# Shaping a helical minibinder against a VOC domain-containing protein

The starting design was a minibinder of 83 residues that laid three helices and a loop against the strands and neighboring loops of its target, a VOC domain-containing protein. All the structures and outcomes here were computed rather than measured, so real binding may differ.

Target sequence: MISQVKHVSVPVKNQDAALEFYTKKLGFKLAVDVEAGDQRWIELEIPGGETCIVLFTPEGHEERIGSLSNIIFTADNIEETVEKLKANGVNFVQEPVKESWGTYALFSDLDGNTFCLSSS

Starting binder sequence: GLSPREAFFEELKRWARANGFPVEKGEATERSLRKLQAAFYKYLVEDYERRKGPENISKDFVEQIIASQVAKVMADLREELRQ

Predicted structure:
Amino acid sequence: MISQVKHVSVPVKNQDAALEFYTKKLGFKLAVDVEAGDQRWIELEIPGGETCIVLFTPEGHEERIGSLSNIIFTADNIEETVEKLKANGVNFVQEPVKESWGTYALFSDLDGNTFCLSSS
Amino acid sequence: GLSPREAFFEELKRWARANGFPVEKGEATERSLRKLQAAFYKYLVEDYERRKGPENISKDFVEQIIASQVAKVMADLREELRQ
């Protein structure tokens, strides 16, 4: 049976710049950085999570750079997390919105890949 | 005070009672709980859409978040009914 989502792949223009963003600004951990033929394979771990983030450059399909959306991350303390990410220079496309059912915000990476941050 | 999740769970129960959905042991069935979940979800989506101004987040994101949070408090209700 299917057991889990192994990777979410993020299309980026420059893997070095993206690696710095996801590790230094978002706090993800580098797990794998290898070359396999013409491709560079970068896997990042989210502390406390099982699904990995993969950074790749879509060679020959540059229109895909920055096209990722519909990914929701959870934060245990969303207000504190938003403030820290903003202090690190993360671009918030949608400032935090508080509802009775939850708090959410929307941020982007360097390439325009867009992520929702949601309260637990 | 109540945590945000606890407050939302209480909101579910208040809304259910006000709208005629059973939430007590001995009255609620799995069929009635599924109806409650669908109705509460629909209410929250419609309430959000009435209140929202211009936003950068897609309707699909908001609907997914609402569905997930409703499912969590419905799980809390099922657990409470099990004792």

Let's begin with how it sat. Binder residues F8, L44, V62, I65, I66 and Q69 gathered around W101, a tryptophan in a target loop. Nearby, binder E11 hydrogen-bonded to target S100, and binder R51 formed a salt bridge with target E99. Over the strands, binder Y48 and E55 hydrogen-bonded to target Y104, while binder F61 rested on target N70, I72 and C116.

Each step edited the binder's best design so far and was compared with it.

## Around the target's tryptophan loop

The first step, L44A/Y48E, was predicted to weaken binding greatly. In helix 2, L44 had touched target W101, and Y48 had bonded to target Y104. The edits shortened a hydrophobic side chain and traded a ring for a charge, either of which could have cost packing. The variant could not be placed reliably, so its own contacts were unknown.

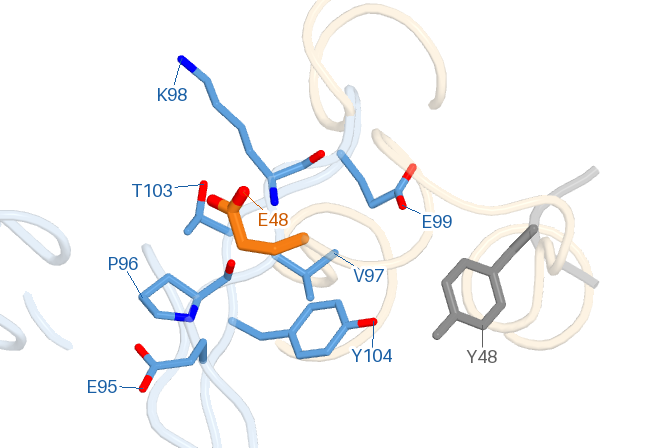
Y48E is shown with the variant laid onto the earlier design's pose, the old side chain in gray, the new one in orange, and target residues including V97, E99 and Y104 in blue. Each close-up shows one of several predicted models, with close polar atoms joined by dashes; the text goes by what most predictions agree on, which may be fewer bonds.

With R51N/Q69Y, predicted affinity was much lower, and the binder's position was again uncertain. Asparagine is short and neutral, so it could not replace the salt bridge from R51 to target E99. Tyrosine also added bulk to helix 3 where Q69 had met target W101. Either edit may have been responsible.

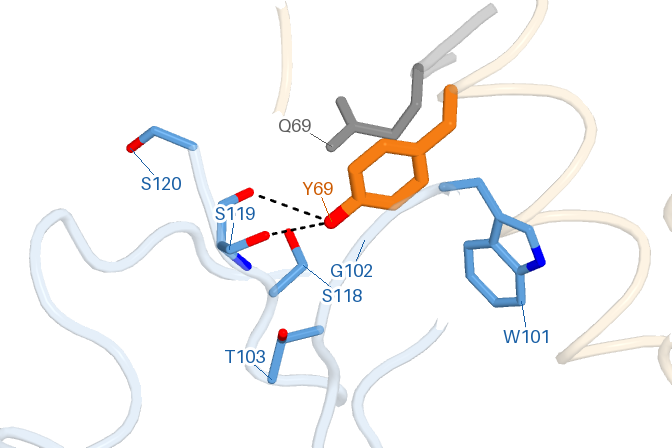
Q69Y is shown near target W101, G102 and S120.

F8M/R51K was computed to be unfavorable. In helix 1, F8 had lain against target S100 and W101, and methionine kept its hydrophobic character without the ring. Lysine kept the charge facing target E99, but with less reach than arginine. Shape may therefore have mattered, although no dependable structure emerged to show it.

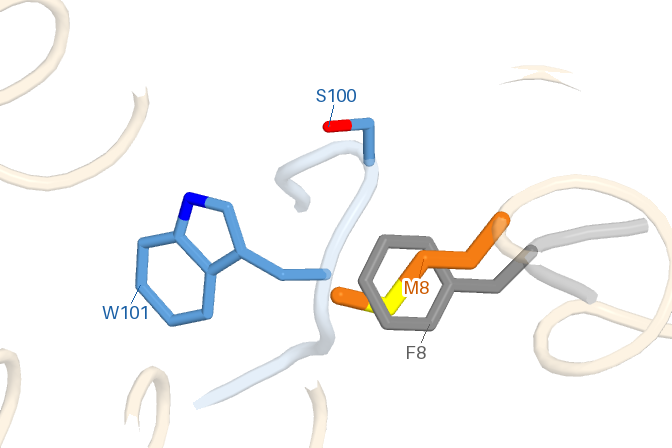
F8M is shown beside target S100 and W101.

Next came F8L alone, which left predicted affinity about the same. Leucine still touched target W101 but no longer S100. Elsewhere, binder S58 replaced I57 against target Y104, binder Q64 reached target I72, and binder K72 lost its hydrogen bond to the backbone of target S120. A ring at position 8 was apparently dispensable, but the edit was not kept.

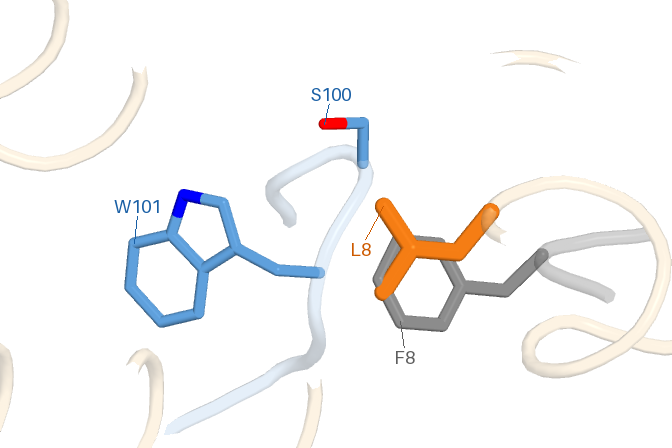
F8L is shown beside target S100 and W101.

R14K was essentially neutral by the score. Neither side chain made a lasting contact with the target from this spot in helix 1, and the positive charge was preserved, so there was probably little to disturb.

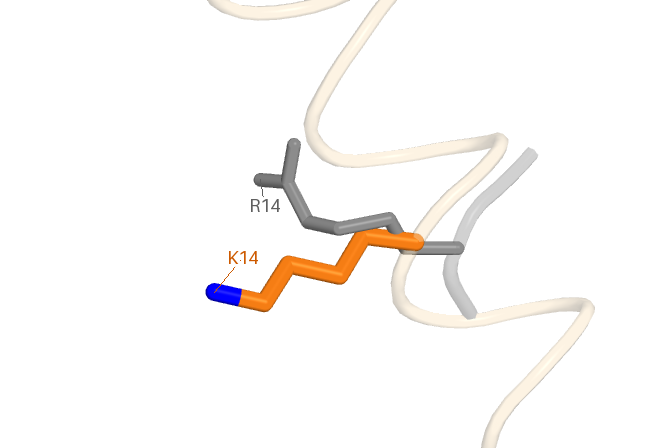
R14K is shown with no target residue close enough to be drawn.

The pair F8L/E55R was predicted to weaken binding, and it gave no reliable placement. Since F8L alone had changed little, suspicion fell on E55R. Glutamate in this binder loop had hydrogen-bonded to target Y104, and a longer, positive side chain may have fitted poorly there.

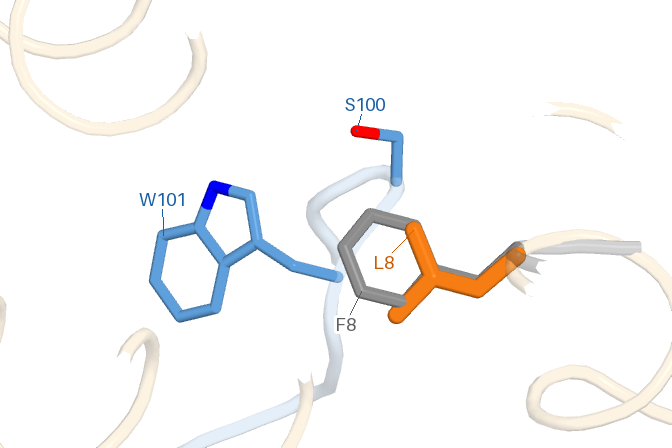
The F8L edit of this pair is shown with target S100 and W101.

For I66R, predicted affinity was lower. In helix 3, I66 had been part of the largely nonpolar surface around target W101. A charged group is costly to bury, which could explain the result, though the new arrangement remained unresolved. The starting design was still the best design so far.

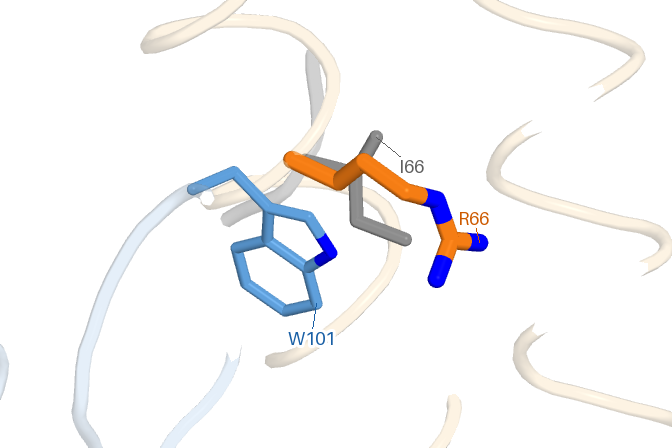
I66R is shown next to target W101.

## Helix 3 and the loop leading into it

E55Q/I66L was predicted to strengthen binding, and both edits were carried forward. L66 stayed against target W101, while Q55 gave up the hydrogen bond to target Y104 and found no stable partner. Around them, binder I57 moved from target Y104 to L106, binder S58 met target Y104, and binder Q64 met target I72. Binder L44 lost touch with target W101.

Notice that the design improved while losing a hydrogen bond. It may have settled better onto the target's strands, but this step could not separate the two edits.

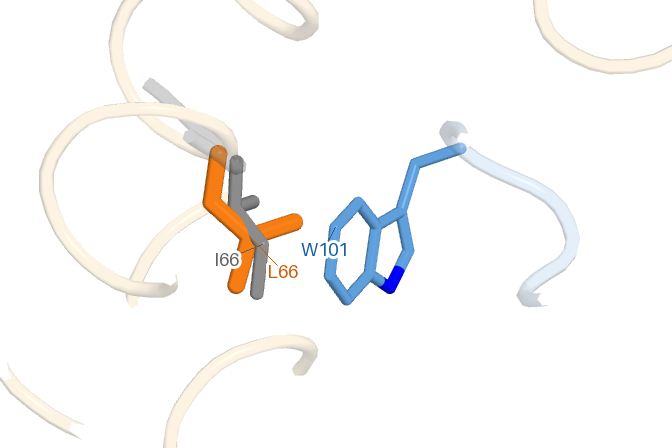
I66L is shown next to target W101.

S58A was computed to be favorable and joined the best design so far. Serine in helix 3 had touched target Y104, and alanine touched both Y104 and L106. Binder Y48 also gained packing against target Y104, while binder I65 lost it. Removing a hydroxyl plausibly suited this hydrophobic patch, and alanine's preference for helices may have helped.

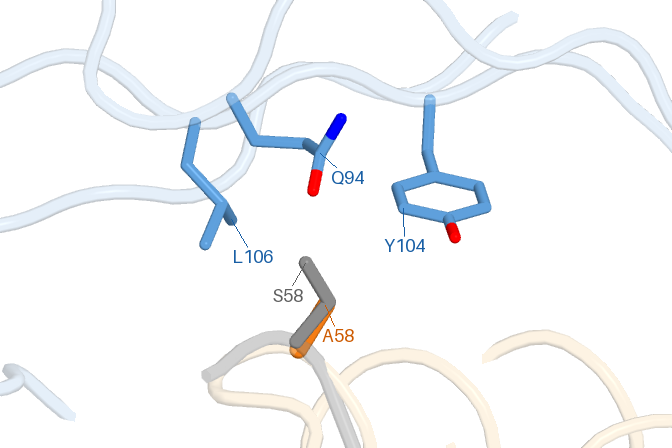
S58A is shown among target Q94, Y104 and L106.

I57P/F61Y was inferior by the score and was set aside. I57 had rested on target L68 and L106, whereas proline only grazed target Q94 and L106. Y61 kept most of the phenylalanine's contacts and added hydrogen bonds to the backbone of target N70 and T114. Lost loop packing, proline's rigidity or the cost of burying a hydroxyl may have outweighed those bonds.

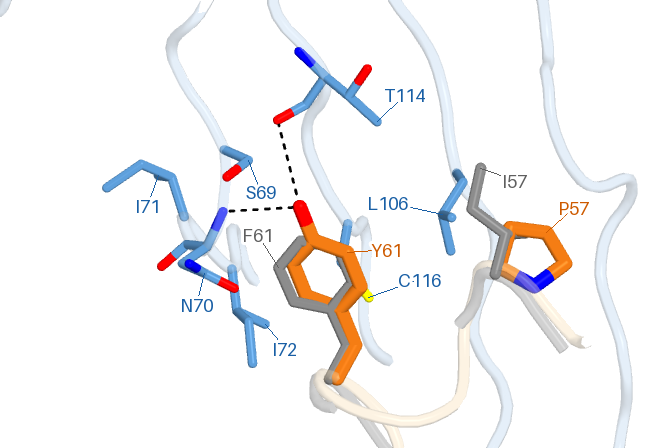
F61Y and I57P are shown with target residues including N70, I72, L106 and T114.

## Helix 2 and the target's E99 and Y104

With Y48W/K52H, predicted affinity was higher, and this became the best design so far. W48 preserved the hydrogen bond to target Y104, though not the tyrosine's packing against it. K52 had only brushed target V97, E99 and Y104, but H52 made a hydrogen bond to E99. Binder F61 also gained contact with target L68. A compact histidine may have offered a better-defined partner than a flexible lysine, although either edit could have supplied the gain.

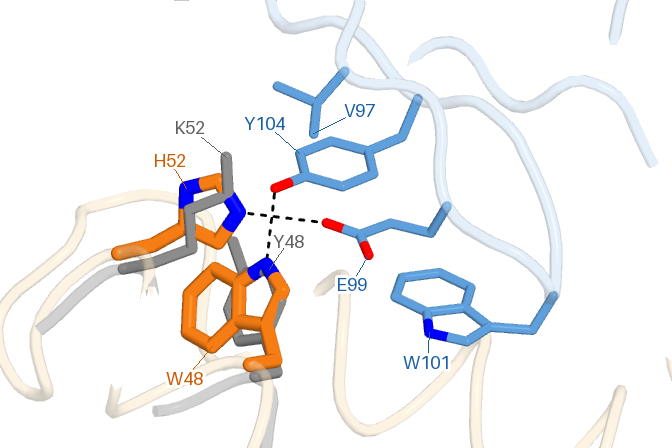
Y48W and K52H are shown with target V97, E99, W101 and Y104.

## Across the target's strands

I65V made no appreciable difference to predicted affinity, so I65 stayed. Valine remained against target W101 and also touched target I72. Both side chains are branched and nonpolar, and this position seemed to accept either size.

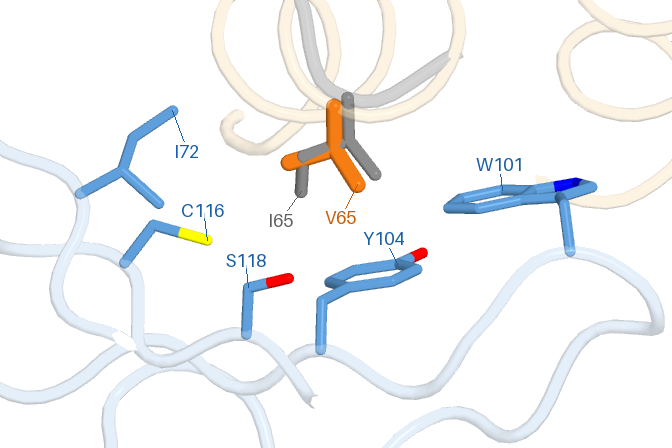
I65V is shown with target residues including I72, W101 and Y104.

F8H/F61Y was computed to be strongly unfavorable. H8 retained contact with target W101 but not S100, and binder Q69 came away from W101. Y61 hydrogen-bonded to the backbone of target S69, N70 and T114, while losing packing against target L68, S69 and F115. Both edits made a hydrophobic contact more polar, which was a plausible cost at either site.

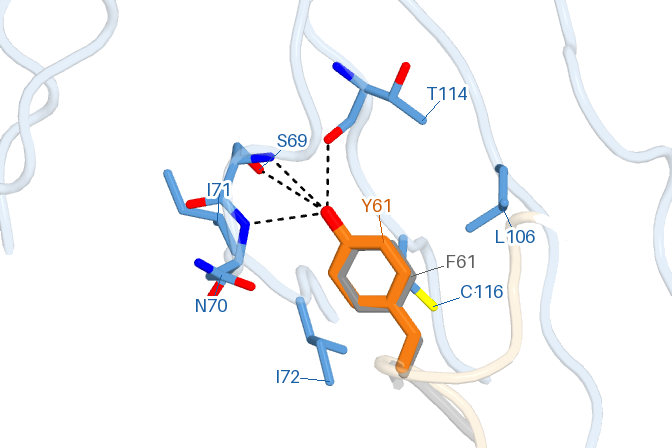
F61Y is shown with target residues including S69, N70, T114 and C116.

## The target's E99 to W101 stretch and its surroundings

R51Y was predicted to weaken binding. The salt bridge to target E99 disappeared, and tyrosine formed no lasting contact in its place. Binder I57 and F61 also lost touch with target L68. Because this edit came alone, it gave direct support to the idea that arginine's pairing with the glutamate mattered.

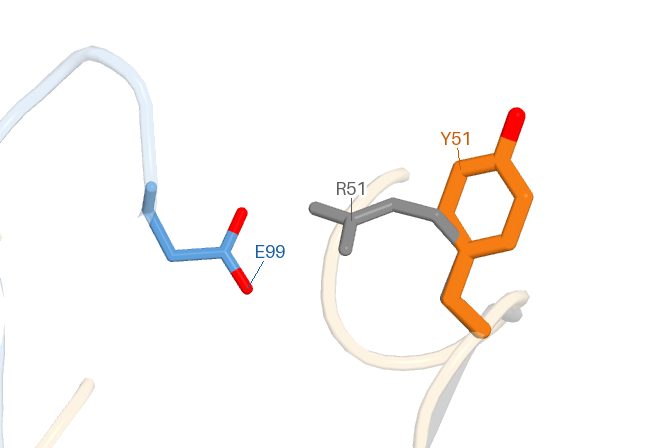
R51Y is shown near target E99.

Predicted affinity was lower for P4K/L66F. In helix 1, K4 only skimmed the target loop, much as proline had. F66 touched target E99 as well as W101, but binder V62 lost contact with W101 and binder H52 lost its bond to E99. New contacts from binder H52 to target V97 and from binder I57 to target V93 evidently did not compensate. The larger ring may have crowded its neighbors, though P4K could not be excluded.

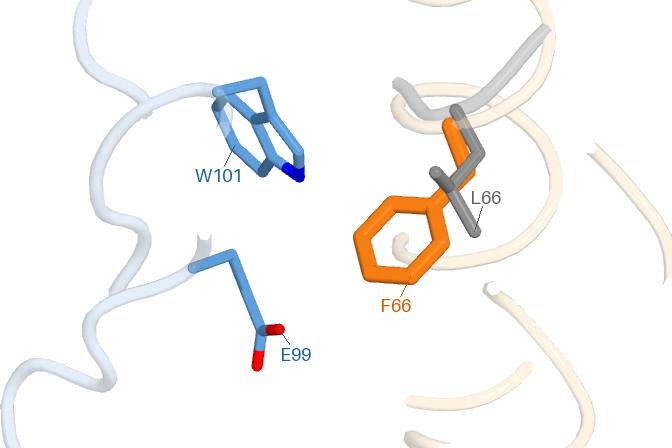
L66F is shown beside target E99 and W101.

F8N/F61Y came out inferior by the score. N8 touched target W101 but not S100, and binder E11 lost its hydrogen bond to S100. Y61 again bonded to the backbone of target S69, N70 and T114. Such bonds had not been enough in any pair containing F61Y, but tyrosine was never tried alone, so its own effect stayed uncertain.

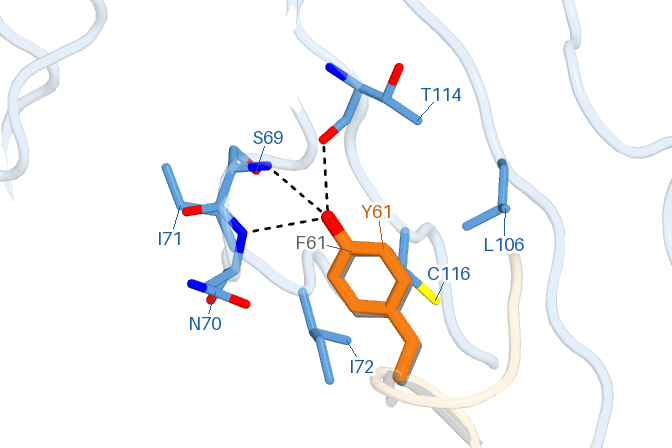
F61Y is shown among target residues including N70, I72, L106 and C116.

L66I, which restored the starting residue, was predicted to strengthen binding and was kept. Both isomers touched target W101, but with isoleucine, binder L44 and W48 also closed against that ring. Branching nearer the backbone may have let these neighbors fit together better. In hindsight, this suggested that E55Q had driven the gain of E55Q/I66L, although the surroundings had since changed.

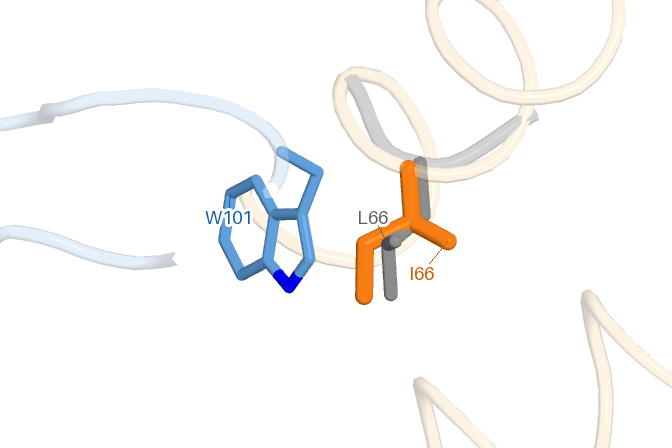
L66I is shown next to target W101.

R51K/V62Y was computed to be highly unfavorable. Lysine did not maintain the salt bridge to target E99. V62 had touched target W101 and Y104, whereas Y62 touched E99 and Y104. Binder I65 gained contact with target I72, but binder L44 and W48 left target W101, and binder F8 left target S100. The lost charge pair, a bulky ring disturbing the cluster, or both could have explained the drop.

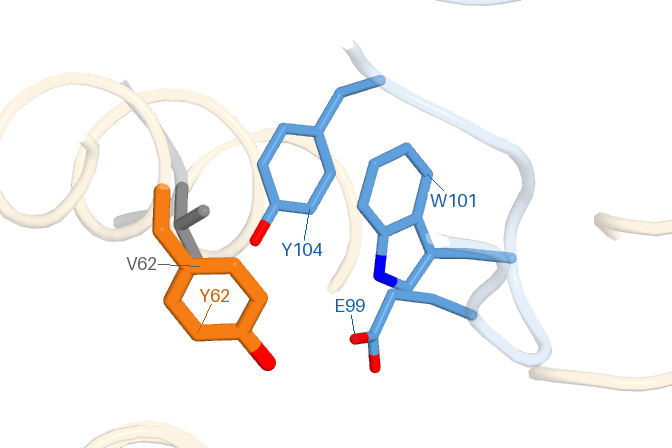
V62Y is shown with target E99, W101 and Y104.

## The interface as a whole

The best design overall came from the L66I step. It differed from the start by Y48W/K52H/E55Q/S58A, its predicted affinity was much higher, and its interface was modelled with confidence.

Final binder sequence: GLSPREAFFEELKRWARANGFPVEKGEATERSLRKLQAAFYKYLVEDWERRHGPQNIAKDFVEQIIASQVAKVMADLREELRQ

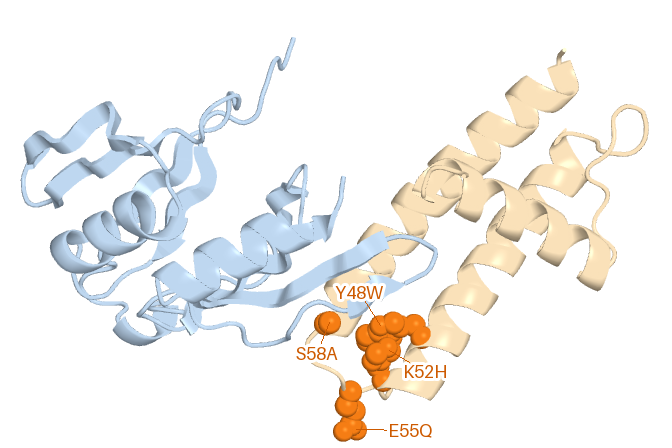
The whole final complex is shown with the target in pale blue, the binder in pale orange, and the side chains that differ from the start as orange spheres.

So what did this target want from a binder? The predictions favored a close, mostly nonpolar enclosure for target W101, built from binder F8, L44, W48, V62, I65, I66 and Q69. Isoleucine was the best residue tried at position 66, while leucine was tolerated at 8 and valine at 65. On the target's strands, they favored a small alanine at binder position 58 against target Y104 and L106, flanked by the hydrophobic binder residues I57 and F61.

At the polar edge, the favored design paired binder R51 and H52 with target E99, binder E11 with target S100, and binder W48 with target Y104. It carried a neutral glutamine at 55.

The predictions argued against arginine at binder position 66, and probably at 55, and against giving up R51. Less firmly, because those edits came in pairs, they disfavored polar residues at 8, tyrosine at 61, large rings at 62, 66 or 69, and alanine at 44 together with glutamate at 48.